Today's target is a hydrogenase expression/formation protein from the Terrabacteria group, and the sequence we work with may be only one domain of it. Proteins of this family help hydrogenases, the enzymes that handle molecular hydrogen, to mature.

Here is the target: MKKIVLLGIGNLLYSDEGLGVQVVQALQREYFFPDNVEVVDGGTQGLLLLEYLEEADYFLCVDAVNGGEEPGTLIRMEREELPHYVGIKMSQHQLGFQEVLALARLRGTLPEKIVLLGLQPASFDFGMELSAPIYQALPTLKEALLEQLREWDAMPLKIE

The site is a patch built from several pieces. The end of a helix, Q28 to E30, runs into a loop, Y31 to D35, where F32 and F33 offer aromatic surface. Next comes a strand, V37 to D41, with acidic residues at E38 and D41. Q45, L48 and Y52 lie beyond it, and the chain's tail, L157 to E160, borders the patch.

The binder is a nanobody, a single antibody domain, numbered here straight along its chain.

The starting design: QVQLQESGGGLVQTGGSLRLSCKASGRTISDLSVAWSRQAPGKQREFVASITAGSGITYYSGSVKGRFTVSRDNAKETVYLQMNDLKPEDSAVYYCAAKLLLVSGTIERSKTYWGRGTQVTVSS

In silico complex, binder last:
């Protein structure tokens, strides 16, 4: 059985920058996951996330991603595309997740499979609310995450 | 680490009752959100009922609401599923699951533990 980590990244205080954390928090509330899946609200914790990355066989990351697309556009990146990943960070004193990925690559400890799913953000204003394009795209992002888990034979049970 | 053991399954006539138990070890049951699911042969596992950690808020699927009751006994470290007015379509293996939220510094993570299941068979 492969160990799977689902990780949300972001800062809830800066509107769309928090979308990865908000989605993961919602999934934690709405679902019971298989025992081989660990769900992690990583917030803005850079280097502390390295252990979760290195312990996973399959790694699914959720973040706001600057892909040069219209706000709310779903962006998917796999292991080979990640050196070009541009994440969002609000503090110049914290390592971004890109730097954690680069460190794991140098250490030879990258997971077998890595997928990043995210949305092109519209707003980084101070505040807890997501912009309208991001809020409207959340169902699409959630469905993409669930489909990725299904492909890994790890579909969770929804609480109704 | 949490371990879960279901018990109380068996054979019962239509209209009858059973009470399932989910006993937890390794953690205090009130710290866990616990759900019951079921799986009949050839069907997908489906949600039945749940009770939240701490506050004990309960949820039920539409197919069992009004007939089944989930409850928690902290002294016995056990969650119960009382099943009344049983129907043949309730026949399945019933599983309990427990969700544990772990906090390490500012990182929050959750892990779900599943029991082995107990068979419920409702005869016509």
């Amino acid at each position: 059985m492969k160990k799977i980590v689902l990780l949300g990244i972001g800062n809830l205080l800066y509107s769309d920058e928090g979308l990865g954390v908000q989605v993961v928090q919602a999934l934690q509330r709405e679902y019971f996951f298989p025992d081989n899946v660990e769900v992690v609200d990583g917030g803005t914790q850079g280097l502390l996330l390295l252990e979760y990355l290195e312990e996973a066989d399959y790694f699914l990351c959720v973040d706001a991603v600057n892909g040069g697309e219209e706000p709310g556009t779903l962006i998917r990146m796999e292991r080979e595309e990640l050196p070009h990943y541009v994440g969002i960070k609000m503090s110049q004193h914290q390592l971004g997740f890109q730097e954690v990925l680069a460190l794991a690559r140098l250490r030879g400890t990258l997971p077998e499979k890595i997928v990043l799913l995210g949305l092109q953000p519209a707003s980084f204003d101070f505040g807890m609310e997501l912009s309208a394009p991001i809020y409207q795209a959340l169902p699409t992002l959630k469905e993409a995450l669930l489909e990725q888990l299904r492909e890994w034979d790890a579909m969770p049970l929804k609480i109704e | 680490q949490v371990q879960l053991q279901e018990s109380g399954g068996g054979l019962v006539q239509t209209g009858g009752s059973l009470r399932l138990s989910c006993k937890a070890s390794g953690r205090t049951i009130s710290d866990l959100s616990v759900a019951w699911s079921r799986q009949a042969p050839g069907k997908q596992r489906e949600f039945v009922a749940s009770i939240t950690a701490g506050s004990g808020i309960t949820y039920y699927s539409g197919s069992v609401k009004g007939r089944f009751t989930v409850s928690r006994d902290n002294a016995k470290e056990t969650v119960y599923l009382q099943m009344n007015d049983l129907k043949p379509e309730d026949s399945a293996v019933y599983y309990c699951a427990a969700k544990l939220l772990l906090v390490s510094g500012t990182i929050e993570r959750s892990k779900t533990y599943w029991g082995r299941g107990t068979q419920v068979t409702v005869s016509s």

Most of its contacts come from CDR3, the long third loop. Binder residues E108 and S110 pair backbone to backbone with the target's D41 and V39, and R109, between them, forms a salt bridge with E38. T112 and A97 sit against F32, while Y59 in CDR2 and F47 in the framework reach the tail. Every effect I describe rests on how a structure prediction model scores the interface; the structures are computed too, and nothing here has been measured.

We change one residue at a time, always on the best design so far, which I'll call the template.

The first variant carries E108S, in CDR3. Binding of the binder after E108S is predicted to be better than that of the template. E108 pairs through its backbone with the target's D41, but its side chain also holds a negative charge close to that aspartate. S108 keeps the backbone pairing and drops the charge, so relief from repulsion is the likely reason. The edit is carried forward, and the template now has S108.

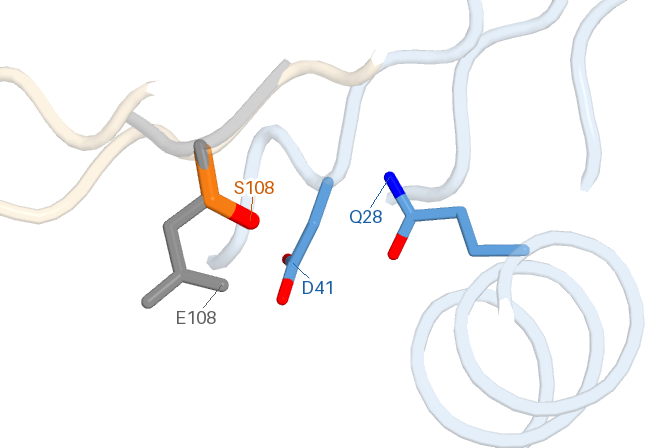
Close-up of E108S, with the old side chain in gray, the new one in orange, and the target's Q28 and D41 in blue. Here and below, any dashes link polar atoms that lie close in one sampled model; the discussion ignores those that don't recur across predictions.

Two positions along CDR3, the next edit is S110I. For the S110I variant, the interface with the target is predicted to bind worse. Serine here rests against the target's Q28 and pairs through its backbone with V39, and isoleucine does both as well. What disappears is a neighbor's contact: the side chain of T112 no longer hydrogen-bonds to the backbone of F33. That may be part of the cost. The template keeps S110.

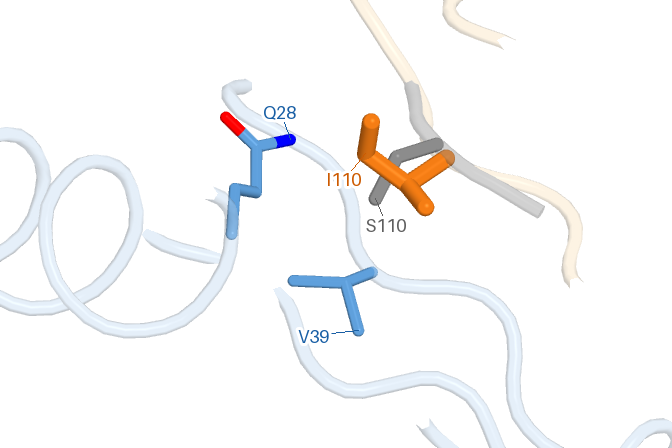
Close-up of S110I, showing the target's Q28 and V39.

Back at position 108, the edit is S108M. Computed for S108M: weaker binding to the target. The backbone pairing with D41 survives, and the longer methionine side chain adds no contact of note. The contacts don't explain the drop, though a greasy side chain has little to gain beside a charged aspartate. S108 stays.

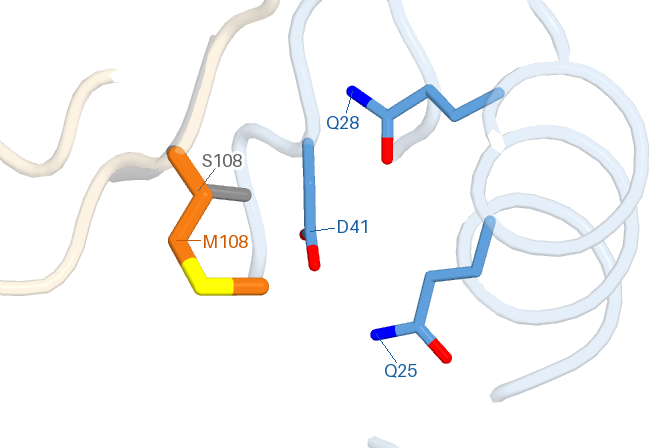
Close-up of S108M, showing the target's Q25, Q28 and D41.

Now T112E, toward the end of CDR3. If T112E were made, binding of this binder to the target would probably be badly compromised. In the template, T112 nestles against F32 and F33, and its side chain hydrogen-bonds to the backbone of F33. With glutamate the model finds no placement it trusts, so there are no new contacts to read. Glutamate is larger than threonine and charged, which probably suits this aromatic spot poorly. T112 remains.

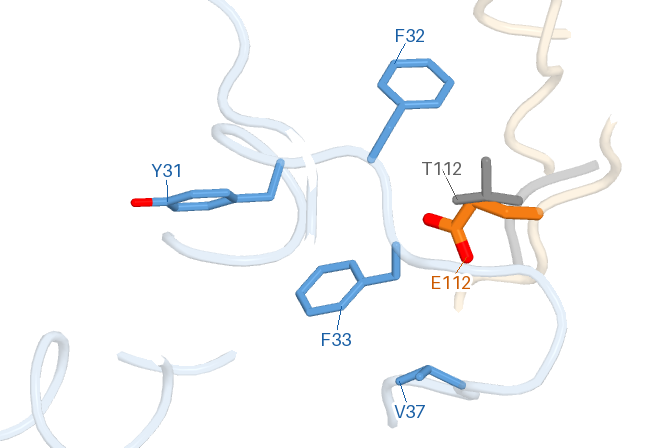
Close-up of T112E, showing the target's Y31, F32, F33 and V37.

We return to position 110 with S110R. Relative to the template, S110R is predicted to weaken the association with the target greatly. Serine's contact with Q28 and its backbone pairing with V39 can't be followed into the variant, because the model no longer settles on a dependable arrangement. My inference is that a long, charged side chain is hard to place beside V39. The template still has S110.

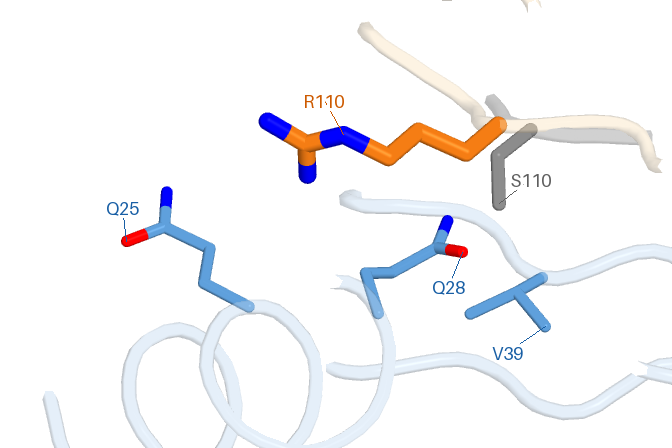
Close-up of S110R, showing the target's Q25, Q28 and V39.

Next door, the edit is R109Y. Owing to R109Y, the complex is expected to weaken a great deal. R109 lies against E38, V40 and Y52 of the target and forms a salt bridge with E38. Tyrosine carries no positive charge to answer that glutamate, which likely matters here, and the model offers no reliable pose for the variant. R109 is kept.

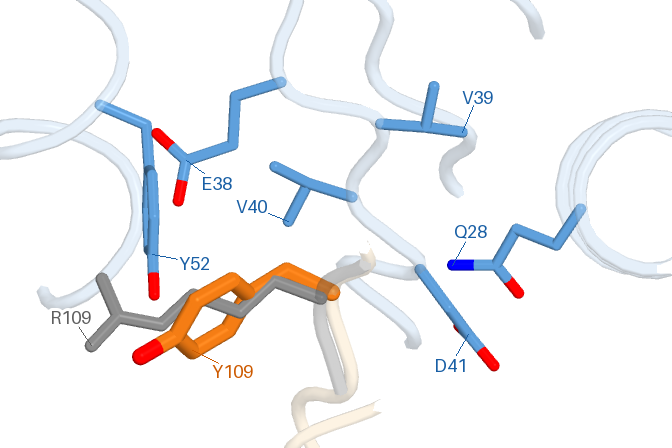
Close-up of R109Y, showing the target's Q28, E38, V39, V40, D41 and Y52.

Position 110 again, this time S110L. Binding of the binder after S110L is predicted to be better than that of the template. The contact with Q28 and the backbone pairing with V39 both carry over from serine, and leucine also reaches F33. An apolar side chain meeting an aromatic ring is a plausible source of the gain. This edit goes forward, so the template now combines S108 and L110.

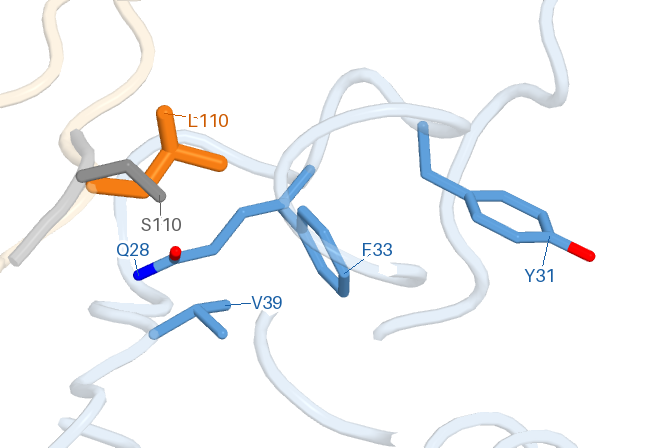
Close-up of S110L, showing the target's Q28, Y31, F33 and V39.

From CDR3 we move to CDR2, and Y59W. For the Y59W variant, the interface with the target is predicted to bind far worse. Y59 lies against I159 in the target's tail. Tryptophan loses that contact and only grazes the neighboring E160. Both residues are aromatic, so the larger size of tryptophan may be what the spot won't accept. Y59 stays in the template.

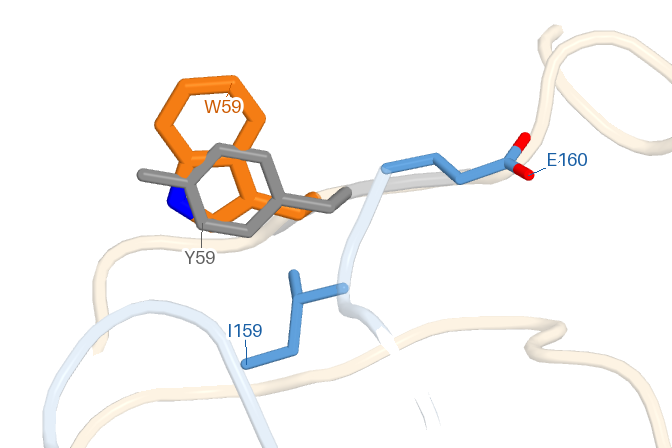
Close-up of Y59W, showing the target's I159 and E160.

At the start of CDR3, the edit is A97I. Computed for A97I: much weaker binding to the target. A97 is a small residue set against F32. Put isoleucine there and the model gives no pose it can stand behind. The simplest inference is size: there may be too little room beside F32 for a bulkier side chain. The template holds on to A97.

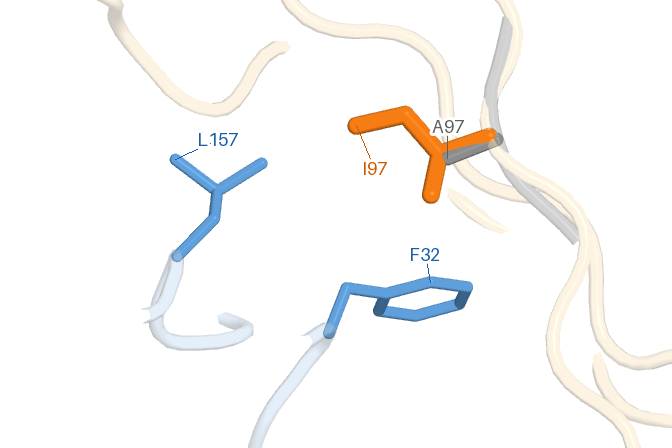
Close-up of A97I, laid onto the earlier design's pose, showing the target's F32 and L157.

Further along the loop comes T106G. If T106G were made, binding of this binder to the target would probably be improved. That is curious, because T106 has a side-chain hydrogen bond to the target's Q45, and glycine gives it up, keeping only marginal contact with D41 and Q45. The contacts don't explain the gain; they suggest only that this hydrogen bond is dispensable. The edit is carried forward, and G106 joins S108 and L110.

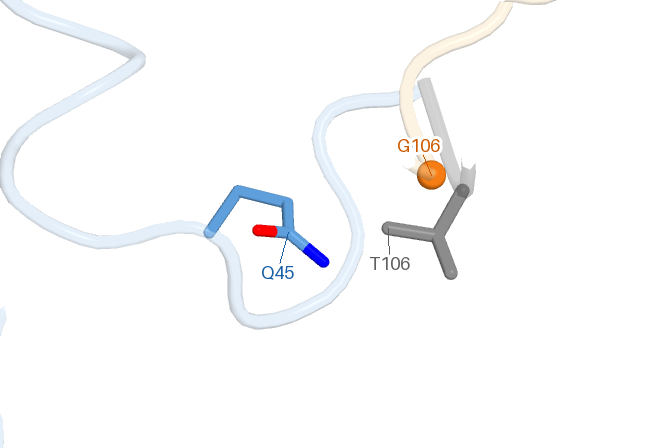
Close-up of T106G, showing the target's Q45.

We go back to the arginine with R109H. Relative to the template, R109H is predicted to weaken the association with the target. Histidine still touches E38, V40 and Y52, but a hydrogen bond to E38 replaces the salt bridge. Elsewhere, I107 picks up L48, and T112 loses its hydrogen bond to the backbone of F33. Histidine is mostly uncharged at neutral pH, so it is probably a weaker partner for glutamate. R109 remains.

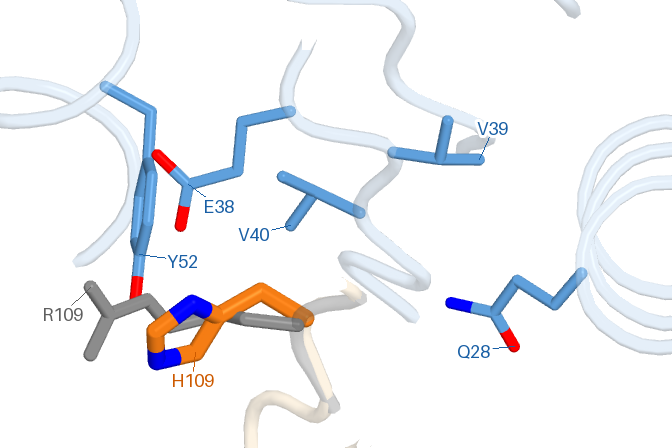
Close-up of R109H, showing the target's Q28, E38, V39, V40 and Y52.

At position 108, the edit is now S108R. Owing to S108R, the complex is predicted to stay about as strong as before. Yet the contacts change a good deal. Arginine keeps the backbone pairing with D41, adds a salt bridge and packing to that same aspartate, and its backbone gains a hydrogen bond to Q28. Meanwhile T112 loses its hydrogen bond to the backbone of F33, which may offset the gains. With no predicted advantage, the edit is not adopted, and S108 stays.

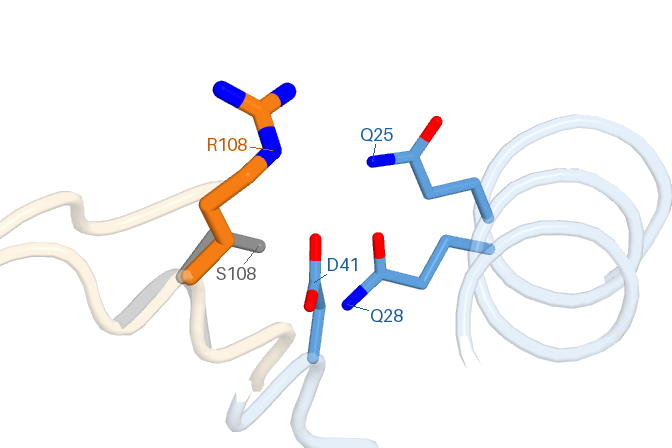
Close-up of S108R, showing the target's Q25, Q28 and D41.

Then L110V. Binding of the binder after L110V is predicted to be worse than that of the template. Valine keeps the contact with Q28 and the backbone pairing with V39, but it no longer meets F33. It is also apolar, only shorter, so lost reach is the natural inference. L110 is retained.

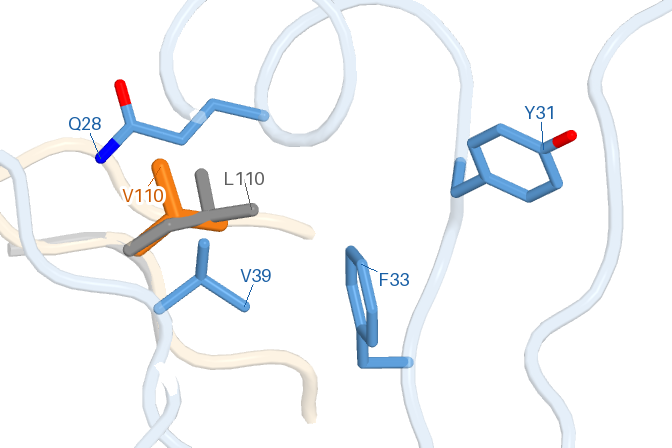
Close-up of L110V, showing the target's Q28, Y31, F33 and V39.

One step on, the edit is K111R. For the K111R variant, the interface with the target is predicted to bind no differently. K111 leans on E38, and its side chain hydrogen-bonds to the backbone of D35. Arginine keeps the first contact and loses the second. The positive charge near these acidic residues is retained, which may be why little changes. The template keeps K111.

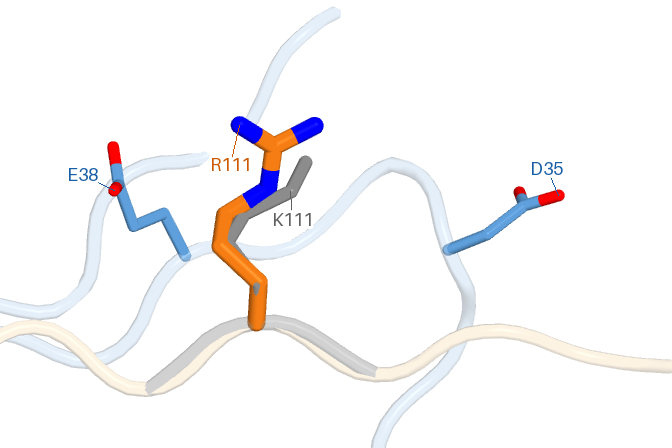
Close-up of K111R, showing the target's D35 and E38.

Position 110 comes round once more, with L110Y. Computed for L110Y: weaker binding to the target. Tyrosine still touches Q28, pairs through its backbone with V39 and now packs against V39 too, but it misses F33. Around it, I107 gains L48 and W114 gains P34, while K99 loses a side-chain hydrogen bond to the backbone of R29. The loss of F33 may outweigh the new contacts. L110 stays.

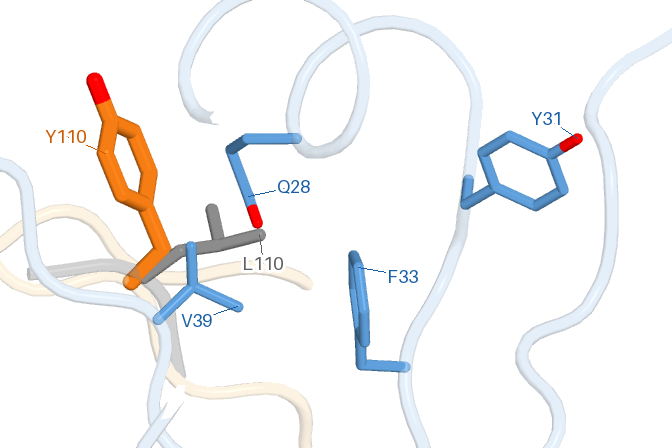
Close-up of L110Y, showing the target's Q28, Y31, F33 and V39.

Now T112L. If T112L were made, binding of this binder to the target would probably be badly compromised. Threonine sits against both phenylalanines and hydrogen-bonds to the backbone of F33. Leucine is apolar, as those rings are, but it is bulkier and its side chain can't form a hydrogen bond. Either difference could be to blame; the model has no trustworthy pose to help us choose. T112 is kept.

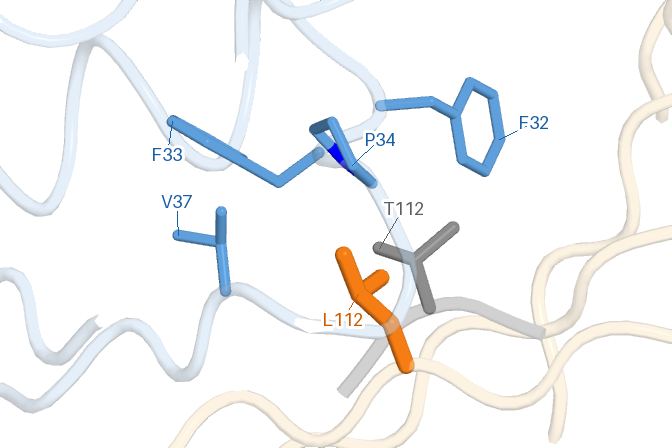
Close-up of T112L, showing the target's F32, F33, P34 and V37.

The edit L110S puts serine back at 110, now with G106 in the background. Relative to the template, L110S is predicted to weaken the association with the target. Q28 and the pairing with V39 remain, and F33 is lost. S108 gains packing against D41, while K99 gives up its bond to the backbone of R29. Serine is small and polar, so it probably can't replace leucine's contact with the ring. The template still has L110.

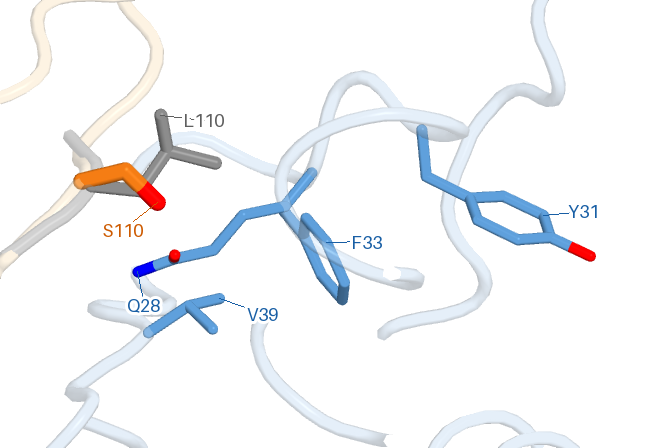
Close-up of L110S, showing the target's Q28, Y31, F33 and V39.

At the same position we try L110P. Owing to L110P, the complex is expected to weaken a great deal. Proline still touches Q28, but F33 and the backbone pairing with V39 are gone. The whole pose shifts: Y59 comes away from I159, and R109 loses its packing against E38 and V40. Proline has no backbone N–H, which likely makes it a poor choice where the backbone has to pair. L110 stays.

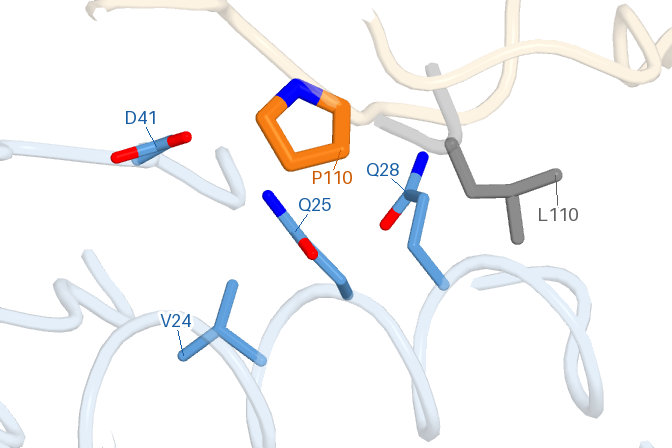
Close-up of L110P, with the old binder laid onto the new pose, showing the target's V24, Q25, Q28 and D41.

That leaves the template with E108S, S110L and T106G as our best design, and its predicted binding is far better than that of the starting nanobody.

The final sequence: QVQLQESGGGLVQTGGSLRLSCKASGRTISDLSVAWSRQAPGKQREFVASITAGSGITYYSGSVKGRFTVSRDNAKETVYLQMNDLKPEDSAVYYCAAKLLLVSGGISRLKTYWGRGTQVTVSS

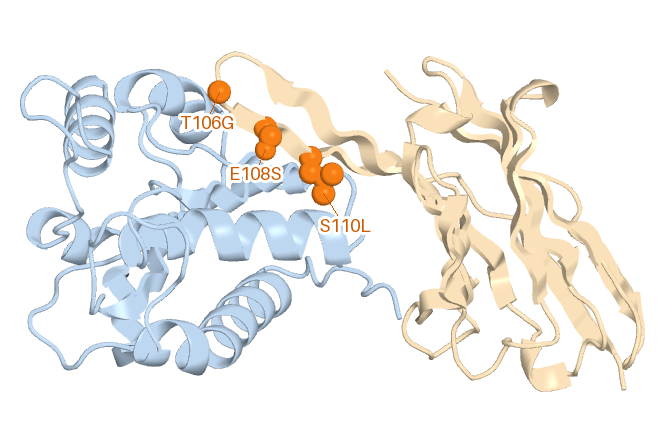
The whole final complex, with the target in pale blue, the binder in pale orange, and the side chains that differ from the start as orange spheres.

So what does this target want from a binder? The predictions favor a CDR3 that pairs its backbone with the target strand at V39 and D41 while its side chains serve the surroundings. At 110 they favor leucine, the only residue tried there that is seen to reach F33. Serine, valine and tyrosine all fall short of it, isoleucine does worse than serine, and arginine and proline do much worse.

At 109, facing E38, they favor arginine with its full positive charge; histidine is a partial substitute and tyrosine a poor one. At 108, beside D41, the thing to avoid is a negative charge. Serine serves well, arginine about equally, and methionine less well, for reasons the contacts leave open. At 111, lysine and arginine look interchangeable.

Around the phenylalanines, small and snug is favored: alanine at 97 and threonine at 112, where both larger replacements fail badly. Tyrosine at 59 suits the tail better than tryptophan. Glycine at 106 is favored over threonine, but that rests on a single comparison with no clear cause.

F47, K99, I107 and W114 also touch the target in the final model. We never varied them, so their importance is read from contacts alone. And whether any of these designs truly binds is still unknown.